A nanobody against a tunicamycin resistance protein

The target is a tunicamycin resistance protein from Eubacteriales, or possibly one domain of it.

Target sequence: MIYWINGAYGVGKSTVAEQLRAKLPKAHIFDAEEVGNAVRDNYPEECKHSIIFEGYPLWRELNCKLLKDICSKYDGDIIVPMTLVLDVSYTEIIQRLTDGGISVGYVILDGDRQTIHDRIIKRGEDEECWCMNNIQTCLDAQCGDMRAEHINTVGRTPGEIADEIIKRFESL

The binder is a 115-residue nanobody, with positions numbered sequentially along each chain rather than by an antibody scheme.

Starting nanobody: QVQLQESGGGLVQAGGSLRLSCAASGSIGSIIQMTWYRQAPGKQREWVATMASSGFTRYASSVEGRFTLSRDNAKNTVYLQMNSLKPEDTAVYYCNLLDTRGSYWGQGTQVTVSS

Predicted structure:
């Protein structure tokens, strides 16, 4: 199955993804940002209209197609740590995968602004980076999203969070 | 529902200046970016400039150094200051807003630069 780990930049998605990979047999981490780099970096400057990867229809389409192809060929779980804030991304990626018969565990890691802020600073990123500038936009887009399983991250280890993710989707 | 209102277009001589406005109203979600495009008759719509919600700006190479984005967050309005206008800047200028809920377009404003 696919585990899609959504949440604000800096909420701990990558660390949770590594814990999931360690706990699940034959799990693989899929990097949707590399797909974004492939799309955006090959565009002429005049085609680079969006600040976020989600703003490119081709990015949404390619992620969906790659994940379908991998799932047709690979019997291990796929872990996708990637922030989504647009409704069209849910429709064109998550919904399209599930409509195609692929089991998707769609998770939002819930954090708070101050904890995420402090974590970004601790990693050595500055207050002017993309992640810092968009914390609240991500939180606002995600906090009421009833399409996802919400998992609180405050005061919990990545291992505890990964265990809860596995438990919530074990019936799929 | 989001509504965009472009204004400030008109007729100007080459070398002149115009300031376009794009005002957003209605049920606006969390804004990601506001973008200016333009379309001359018989041509494809082309990207002109983008302002992210953070204030970060990017410009197409054809307008960089001549066009400047600014904003008034209290009014949900982005401005495009167009200086040193050329006949090839003649087009209908469109504003686009991308928020978490959707992508919205204005009706456009005509800019005509005479030689």

The site on the target combines a stretch from Glu45 to Ile52, mostly loop, a second patch from Val85 to Asp87, and helical residues between Trp130 and Ala141. All structures here are computed, as is every verdict on whether binding rises, falls or holds, and nothing is measured. Each design is made from the current lead, initially the starting nanobody, and compared with it. Mutations always refer to the binder.

Design 1. The I31V+R101N variant is predicted to be a weaker binder than the current lead. In the lead, CDR1 Ile31 only grazes target Thr137, while CDR3 Arg101 forms a salt bridge with target Asp87. A neutral asparagine cannot supply that charge pairing, which may explain the loss, but the variant has no reliable pose to check. It is dropped.

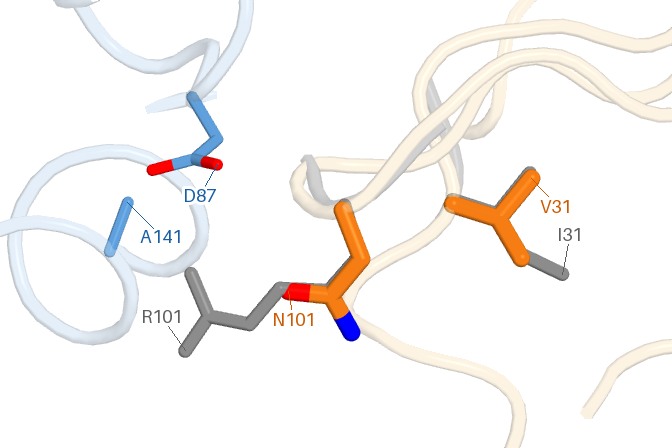
R101N and I31V with target Asp87 and Ala141, showing old side chains in gray, new ones in orange and target residues in blue. Each close-up shows one of several predicted models, with close polar atoms joined by dashes; only those that persist from model to model count as bonds in the text.

Design 2. Judged against the current lead, S30K+T100I gives diminished predicted binding. In CDR1, Ser30 hardly reaches the target, whereas Lys30 packs on target Thr137 and pairs with Asp140. In CDR3, Ile100 keeps the threonine's backbone hydrogen bond to target Asp87 and its packing on Ala141. The contacts do not explain the decline, and neither mutation is kept.

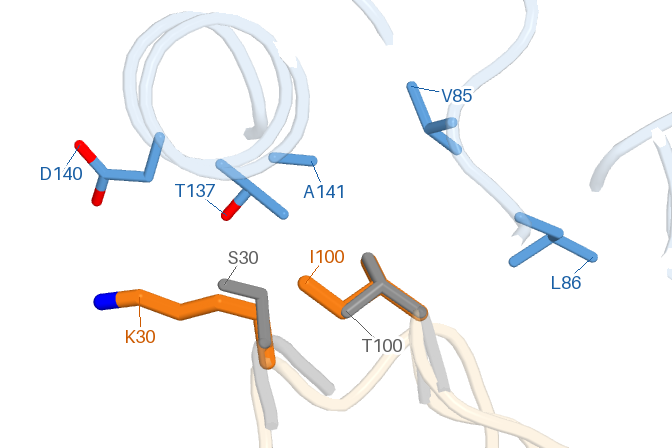
T100I and S30K with target Leu86, Thr137, Asp140 and Ala141.

Design 3. For S30R+S54K+T100S, the prediction is a large affinity loss. CDR2 Ser54 lies against target Asn133, where a long lysine may not fit, and serine at 100 lacks a methyl group that could help cover target Ala141. Arg30 adds another long, positive side chain. With no dependable model of the complex, these effects cannot be separated.

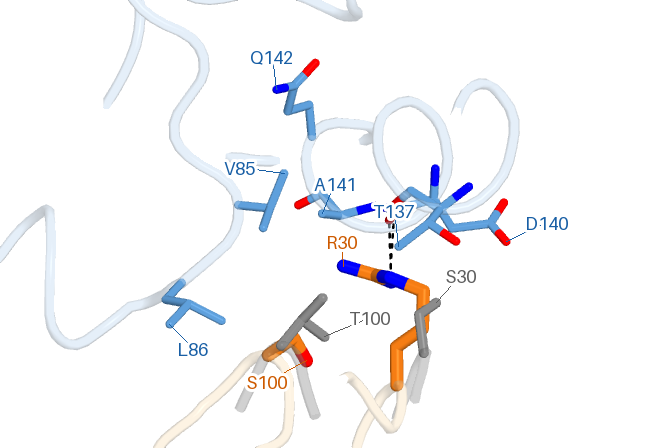
T100S and S30R with target Leu86, Thr137, Asp140 and Ala141.

Design 4. R101E on its own greatly weakens the predicted interaction. It replaces the CDR3 arginine that pairs with target Asp87 with a residue of the same charge as that aspartate. No convincing pose emerges, but a lost attraction, perhaps compounded by repulsion, would account for both this result and design 1.

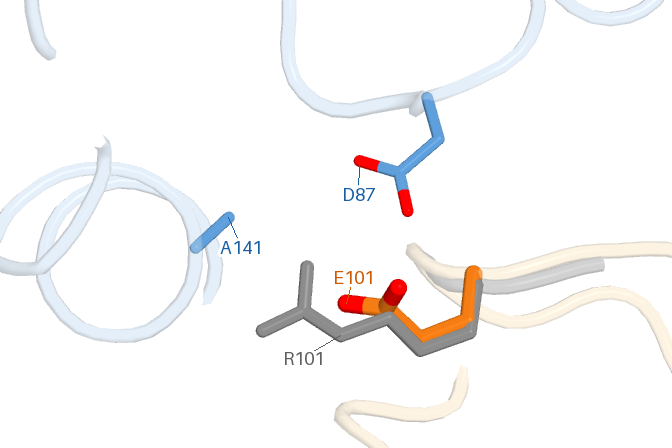
R101E, laid onto the earlier design's pose, with target Asp87 and Ala141.

Design 5. With I31L+F56I+L98V, modelled binding worsens sharply. Ile31 is peripheral and CDR2 Phe56 has no steady target contact in the lead, but CDR3 Leu98 packs on target Leu86. A shorter valine may fall short of that hydrophobic partner. This is only a guess, since three residues change and the binder cannot be placed with confidence.

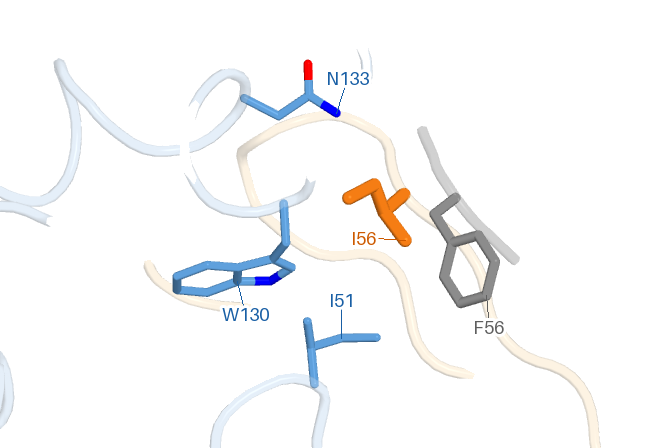
F56I with target Ile51, Trp130 and Asn133.

Design 6. S30K+T50S+R101F is flagged for a probable large loss of affinity. In the lead, CDR2 Thr50 hydrogen-bonds to the backbone of target His49 and packs on Ile51. Serine retains the hydroxyl but offers less packing surface, Phe101 cannot form the salt bridge to target Asp87, and Lys30 returns from design 2. The pose is too uncertain to assign blame.

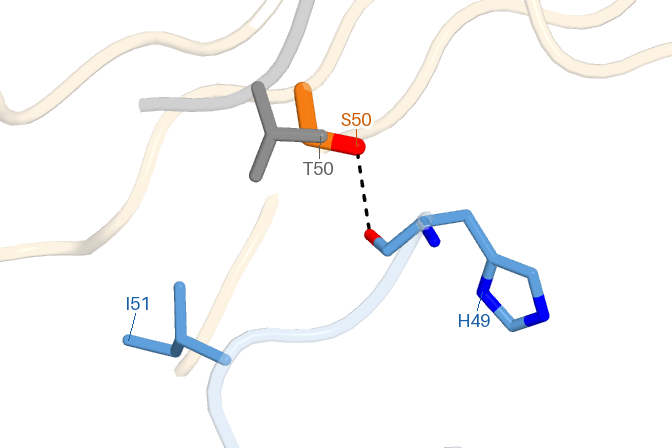
T50S with target His49 and Ile51.

Design 7. The R58K+T100V variant is predicted to bind about as well as the current lead. CDR2 Arg58 forms a salt bridge with target Glu45, packs on Lys48 and hydrogen-bonds to its backbone. Lys58 keeps only the hydrogen bond, while Val100 preserves the threonine's contacts. Neither that salt bridge nor the hydroxyl at 100 seems essential, and the lead stays.

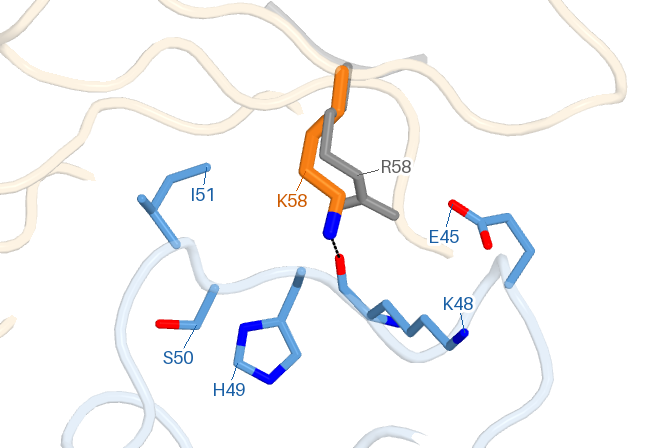
R58K with target Glu45, Lys48 and His49.

Design 8. Against the current lead, I31W+T50V makes no real difference to computed binding. Even tryptophan at 31 only brushes target Thr137. Val50 still packs on target Ile51 but has no hydroxyl to bond to the His49 backbone. Meanwhile, binder Arg58 trades its salt bridge with target Glu45 for a hydrogen bond to the Ser50 backbone. The pair is tolerated but not adopted.

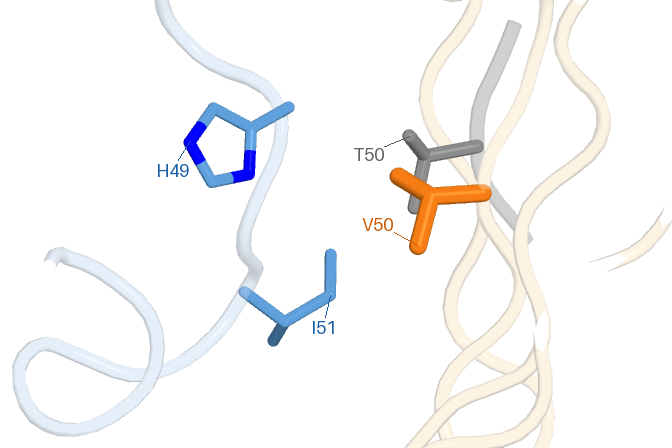
T50V with target His49 and Ile51.

Design 9. For Q33Y, a steep fall in affinity is predicted. CDR1 Gln33 packs on target Ser50 and hydrogen-bonds to the backbone of Ile51. A rigid, bulky ring probably cannot reproduce that close polar fit against the loop. The variant lacks a trustworthy pose, but the loss belongs to this single mutation.

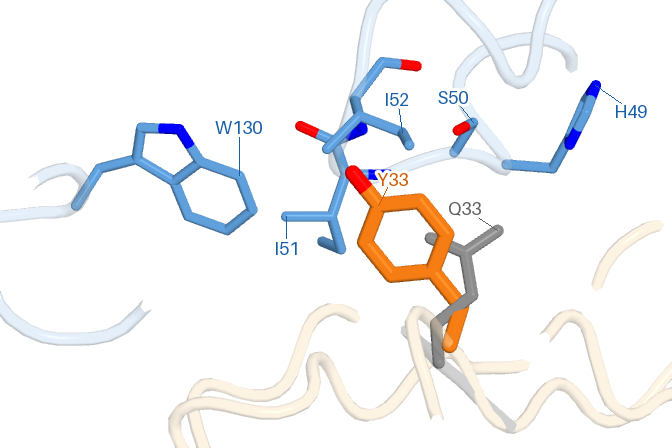
Q33Y, laid onto the earlier design's pose, with target Ser50, Ile51 and Ile52.

Design 10. S30G+A52N substantially weakens the modelled interaction. CDR2 Ala52 rests on target Ile51, and a larger, polar asparagine could crowd that hydrophobic contact. Glycine at 30 gives up little contact but may loosen CDR1. Either could matter, and no reliable structure is available to decide.

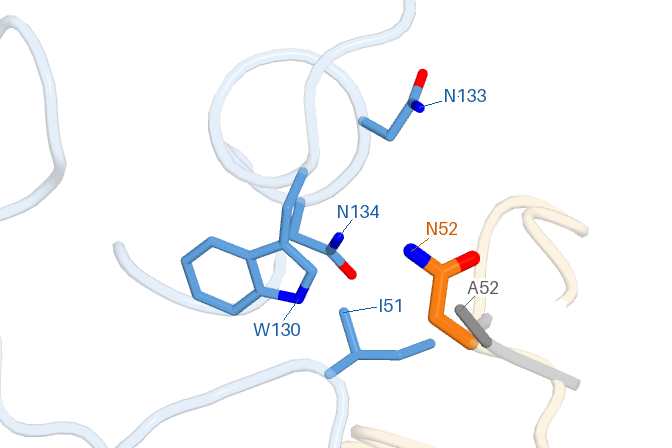
A52N with target Ile51, Trp130 and Asn133.

Design 11. With R58N+L98S+T100N, predicted binding becomes much worse. Three residues that touch the target change at once, and the binder finds no settled position. Asn58 is much shorter than the arginine that reaches target Glu45 and Lys48. Ser98 and Asn100 bring polar groups to where CDR3 meets target Leu86 and Ala141, plausibly a poor match for those nonpolar side chains.

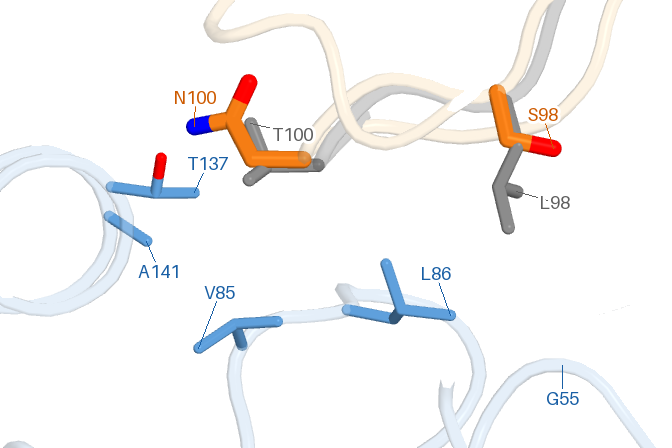
T100N and L98S, laid onto the earlier design's pose, with target Val85, Leu86 and Ala141.

Design 12. S30N+T35Y+F56Y points to a major drop in predicted affinity. None of the original residues makes firm target contact, though CDR1 Thr35 just reaches target His49. A tyrosine there may be too large for the space beside the loop. Without a credible pose, the result says little about any one mutation.

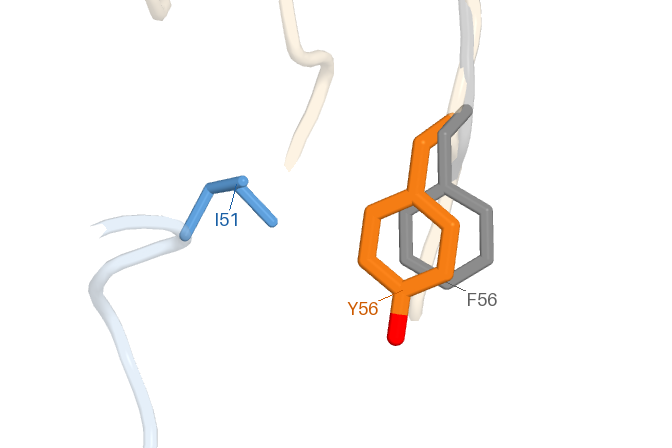
F56Y, laid onto the earlier design's pose, with target Ile51.

Design 13. The S30I+R58Q variant is predicted to be a stronger binder than the current lead. Ile30 packs on target Asp140, which serine only grazed. Gln58 gives up the arginine's contacts with target Glu45 and Lys48 and lightly touches Ile51. Framework Ser61 now hydrogen-bonds to target Glu45, also using its backbone, so the loop may have settled differently against the binder. The mutations share the credit, and both pass into the new lead.

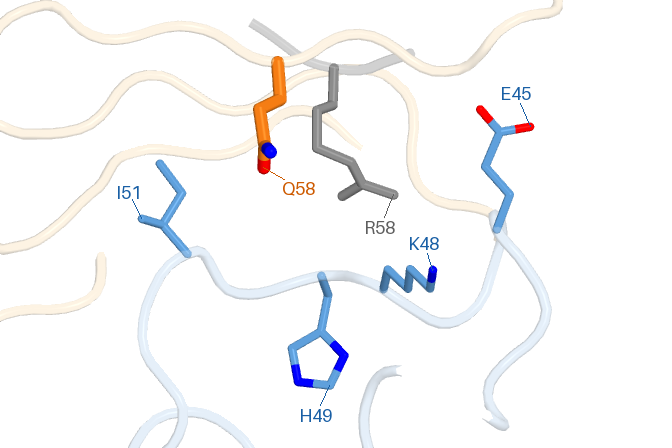
R58Q with target Glu45, Lys48 and Ile51.

Design 14. Relative to this lead, I30P+S54K brings greatly diminished predicted binding. Proline replaces the isoleucine lying on target Asp140 and constrains the CDR1 backbone. Lysine again replaces the small serine beside target Asn133, as in design 3. Neither design yields a dependable pose, which casts suspicion on Lys54 without isolating it.

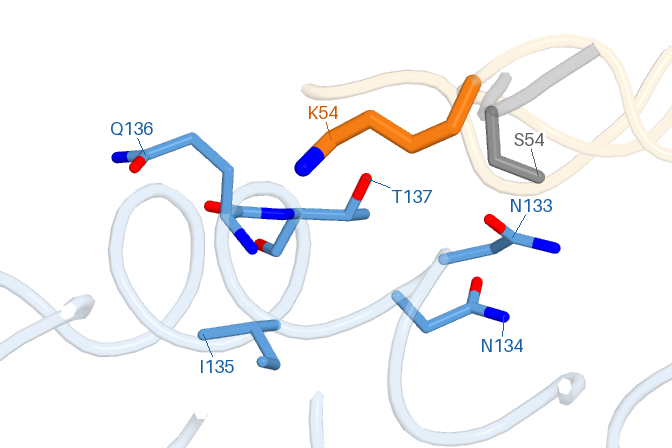
S54K, laid onto the earlier design's pose, with target Asn133, Asn134 and Thr137.

Design 15. For S53Q+F56Y+S103D, the prediction is an affinity gain. In the current lead, CDR2 Ser53 hydrogen-bonds to target Thr137 and Phe56 now packs on Ile51. Gln53 loses that bond, but Tyr56 extends its packing to target Trp130, and framework Tyr37 gains a hydrogen bond to the target His49 backbone. CDR3 position 103 has no steady contact before or after. The wider aromatic packing may help, though it is not tested alone. All three mutations are carried forward.

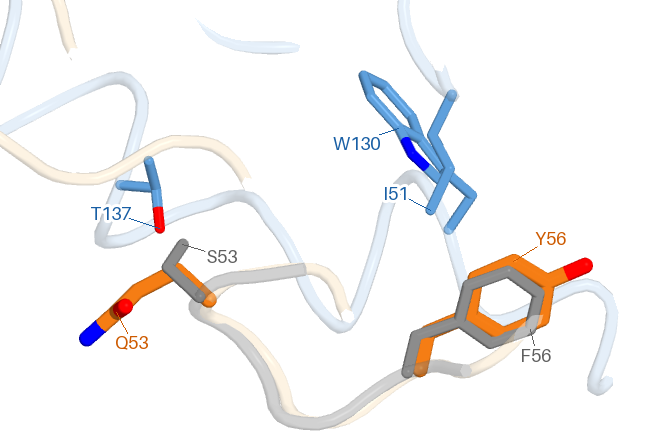
F56Y and S53Q with target Ile51, Trp130 and Thr137.

Design 16. Q33E strengthens the predicted interaction. Like the lead's glutamine, Glu33 packs on target Ser50 and hydrogen-bonds to it and to the backbone of Ile51, so the contacts alone do not explain the gain. A carboxylate of nearly the same shape may simply accept those hydrogen bonds more strongly. This design becomes the current lead.

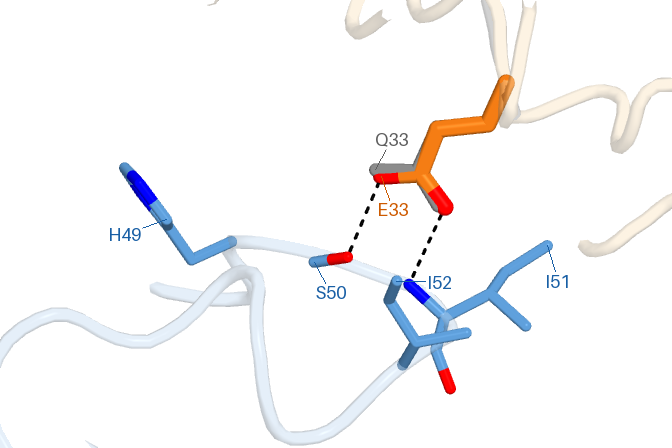
Q33E with target Ser50, Ile51 and Ile52.

Design 17. With G29S, modelled binding holds about level. Neither glycine nor serine at this CDR1 position makes steady contact with the target, so the added hydroxyl has no evident partner. The lead is unchanged.

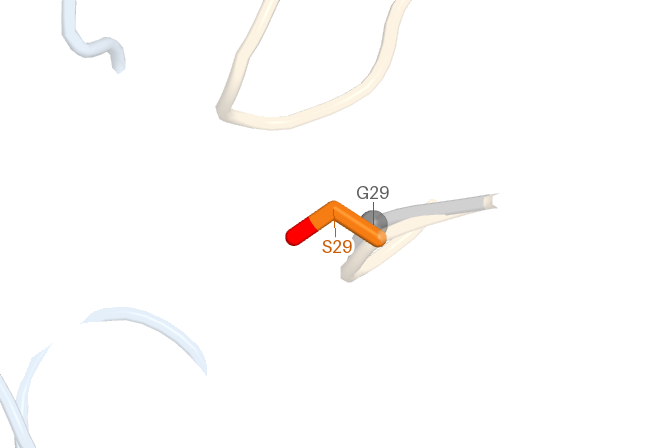
G29S, with no target residue close enough to be drawn.

Design 18. I32F+E33Q signals a large loss of predicted affinity. CDR1 Ile32 packs on target Ile52, while Phe32 also reaches Val85, Leu86, Thr137 and Ala141. Binder Leu98 gains contact with target Ile52, but binder Glu46 and Trp47 lose their packing and backbone hydrogen bond, respectively, with target Glu46, and binder Thr100 leaves target Ala141. Gln33 keeps its contacts but reverses the favorable mutation of design 16. The ring probably adds to the loss by displacing the rest of the interface, and the pair is rejected.

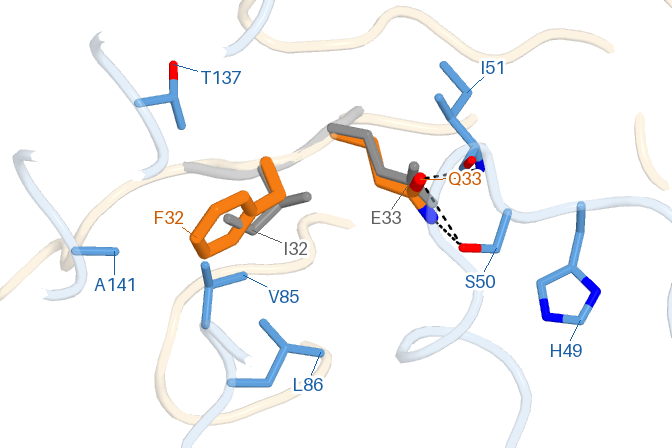
I32F and E33Q with target Ser50, Ile51, Leu86, Thr137 and Ala141.

The best overall is design 16, which carries S30I+Q33E+S53Q+F56Y+R58Q+S103D. It is predicted to bind far better than the starting nanobody, and its interface is modelled with confidence.

Final nanobody: QVQLQESGGGLVQAGGSLRLSCAASGSIGIIIEMTWYRQAPGKQREWVATMAQSGYTQYASSVEGRFTLSRDNAKNTVYLQMNSLKPEDTAVYYCNLLDTRGDYWGQGTQVTVSS

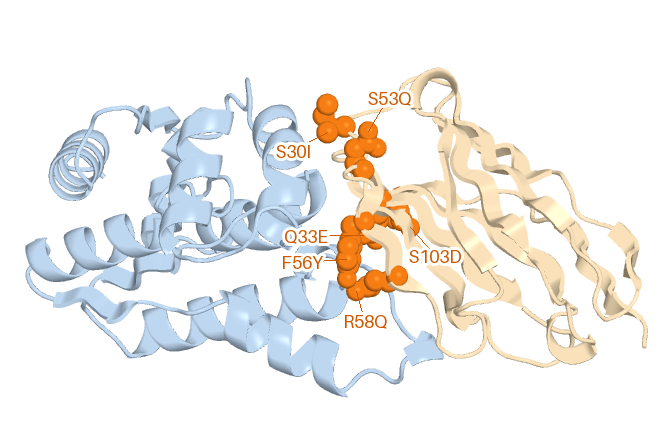
The whole final complex, with the target in pale blue, the binder in pale orange and side chains that differ from the start as orange spheres.

The predictions favor a binder that fits closely along the target's Glu45 to Ile52 stretch. The clearest preference is at binder position 33, facing target Ser50 and the Ile51 backbone, where glutamate does better than glutamine and tyrosine does far worse. Binder Thr50, Tyr56 and Gln58 pack around target Ile51, and an aliphatic Ile32 meets target Ile52. The framework also contributes, with Tyr37 bonding to the target His49 backbone, Trp47 and Glu46 lying against the start of the stretch, and Ser61 bonding to target Glu45.

Elsewhere, the models favor hydrophobic Leu98 against target Leu86, Ile30 against Asp140 and a small Ser54 beside Asn133, though none is tested alone. Binder position 100 bonds through its backbone to target Asp87 and covers Ala141, with threonine or apparently valine. Arg101 is worth keeping and glutamate there is best avoided, although its salt bridge to target Asp87 is not among the final model's contacts.

The predictions argue against aromatic bulk at 33 and probably at 32, and more tentatively against larger residues at 35, 52 and 54 or shorter ones at 98. Extra contacts are no guarantee, since designs that add a salt bridge at 30 or broad packing at 32 are both predicted to bind less well.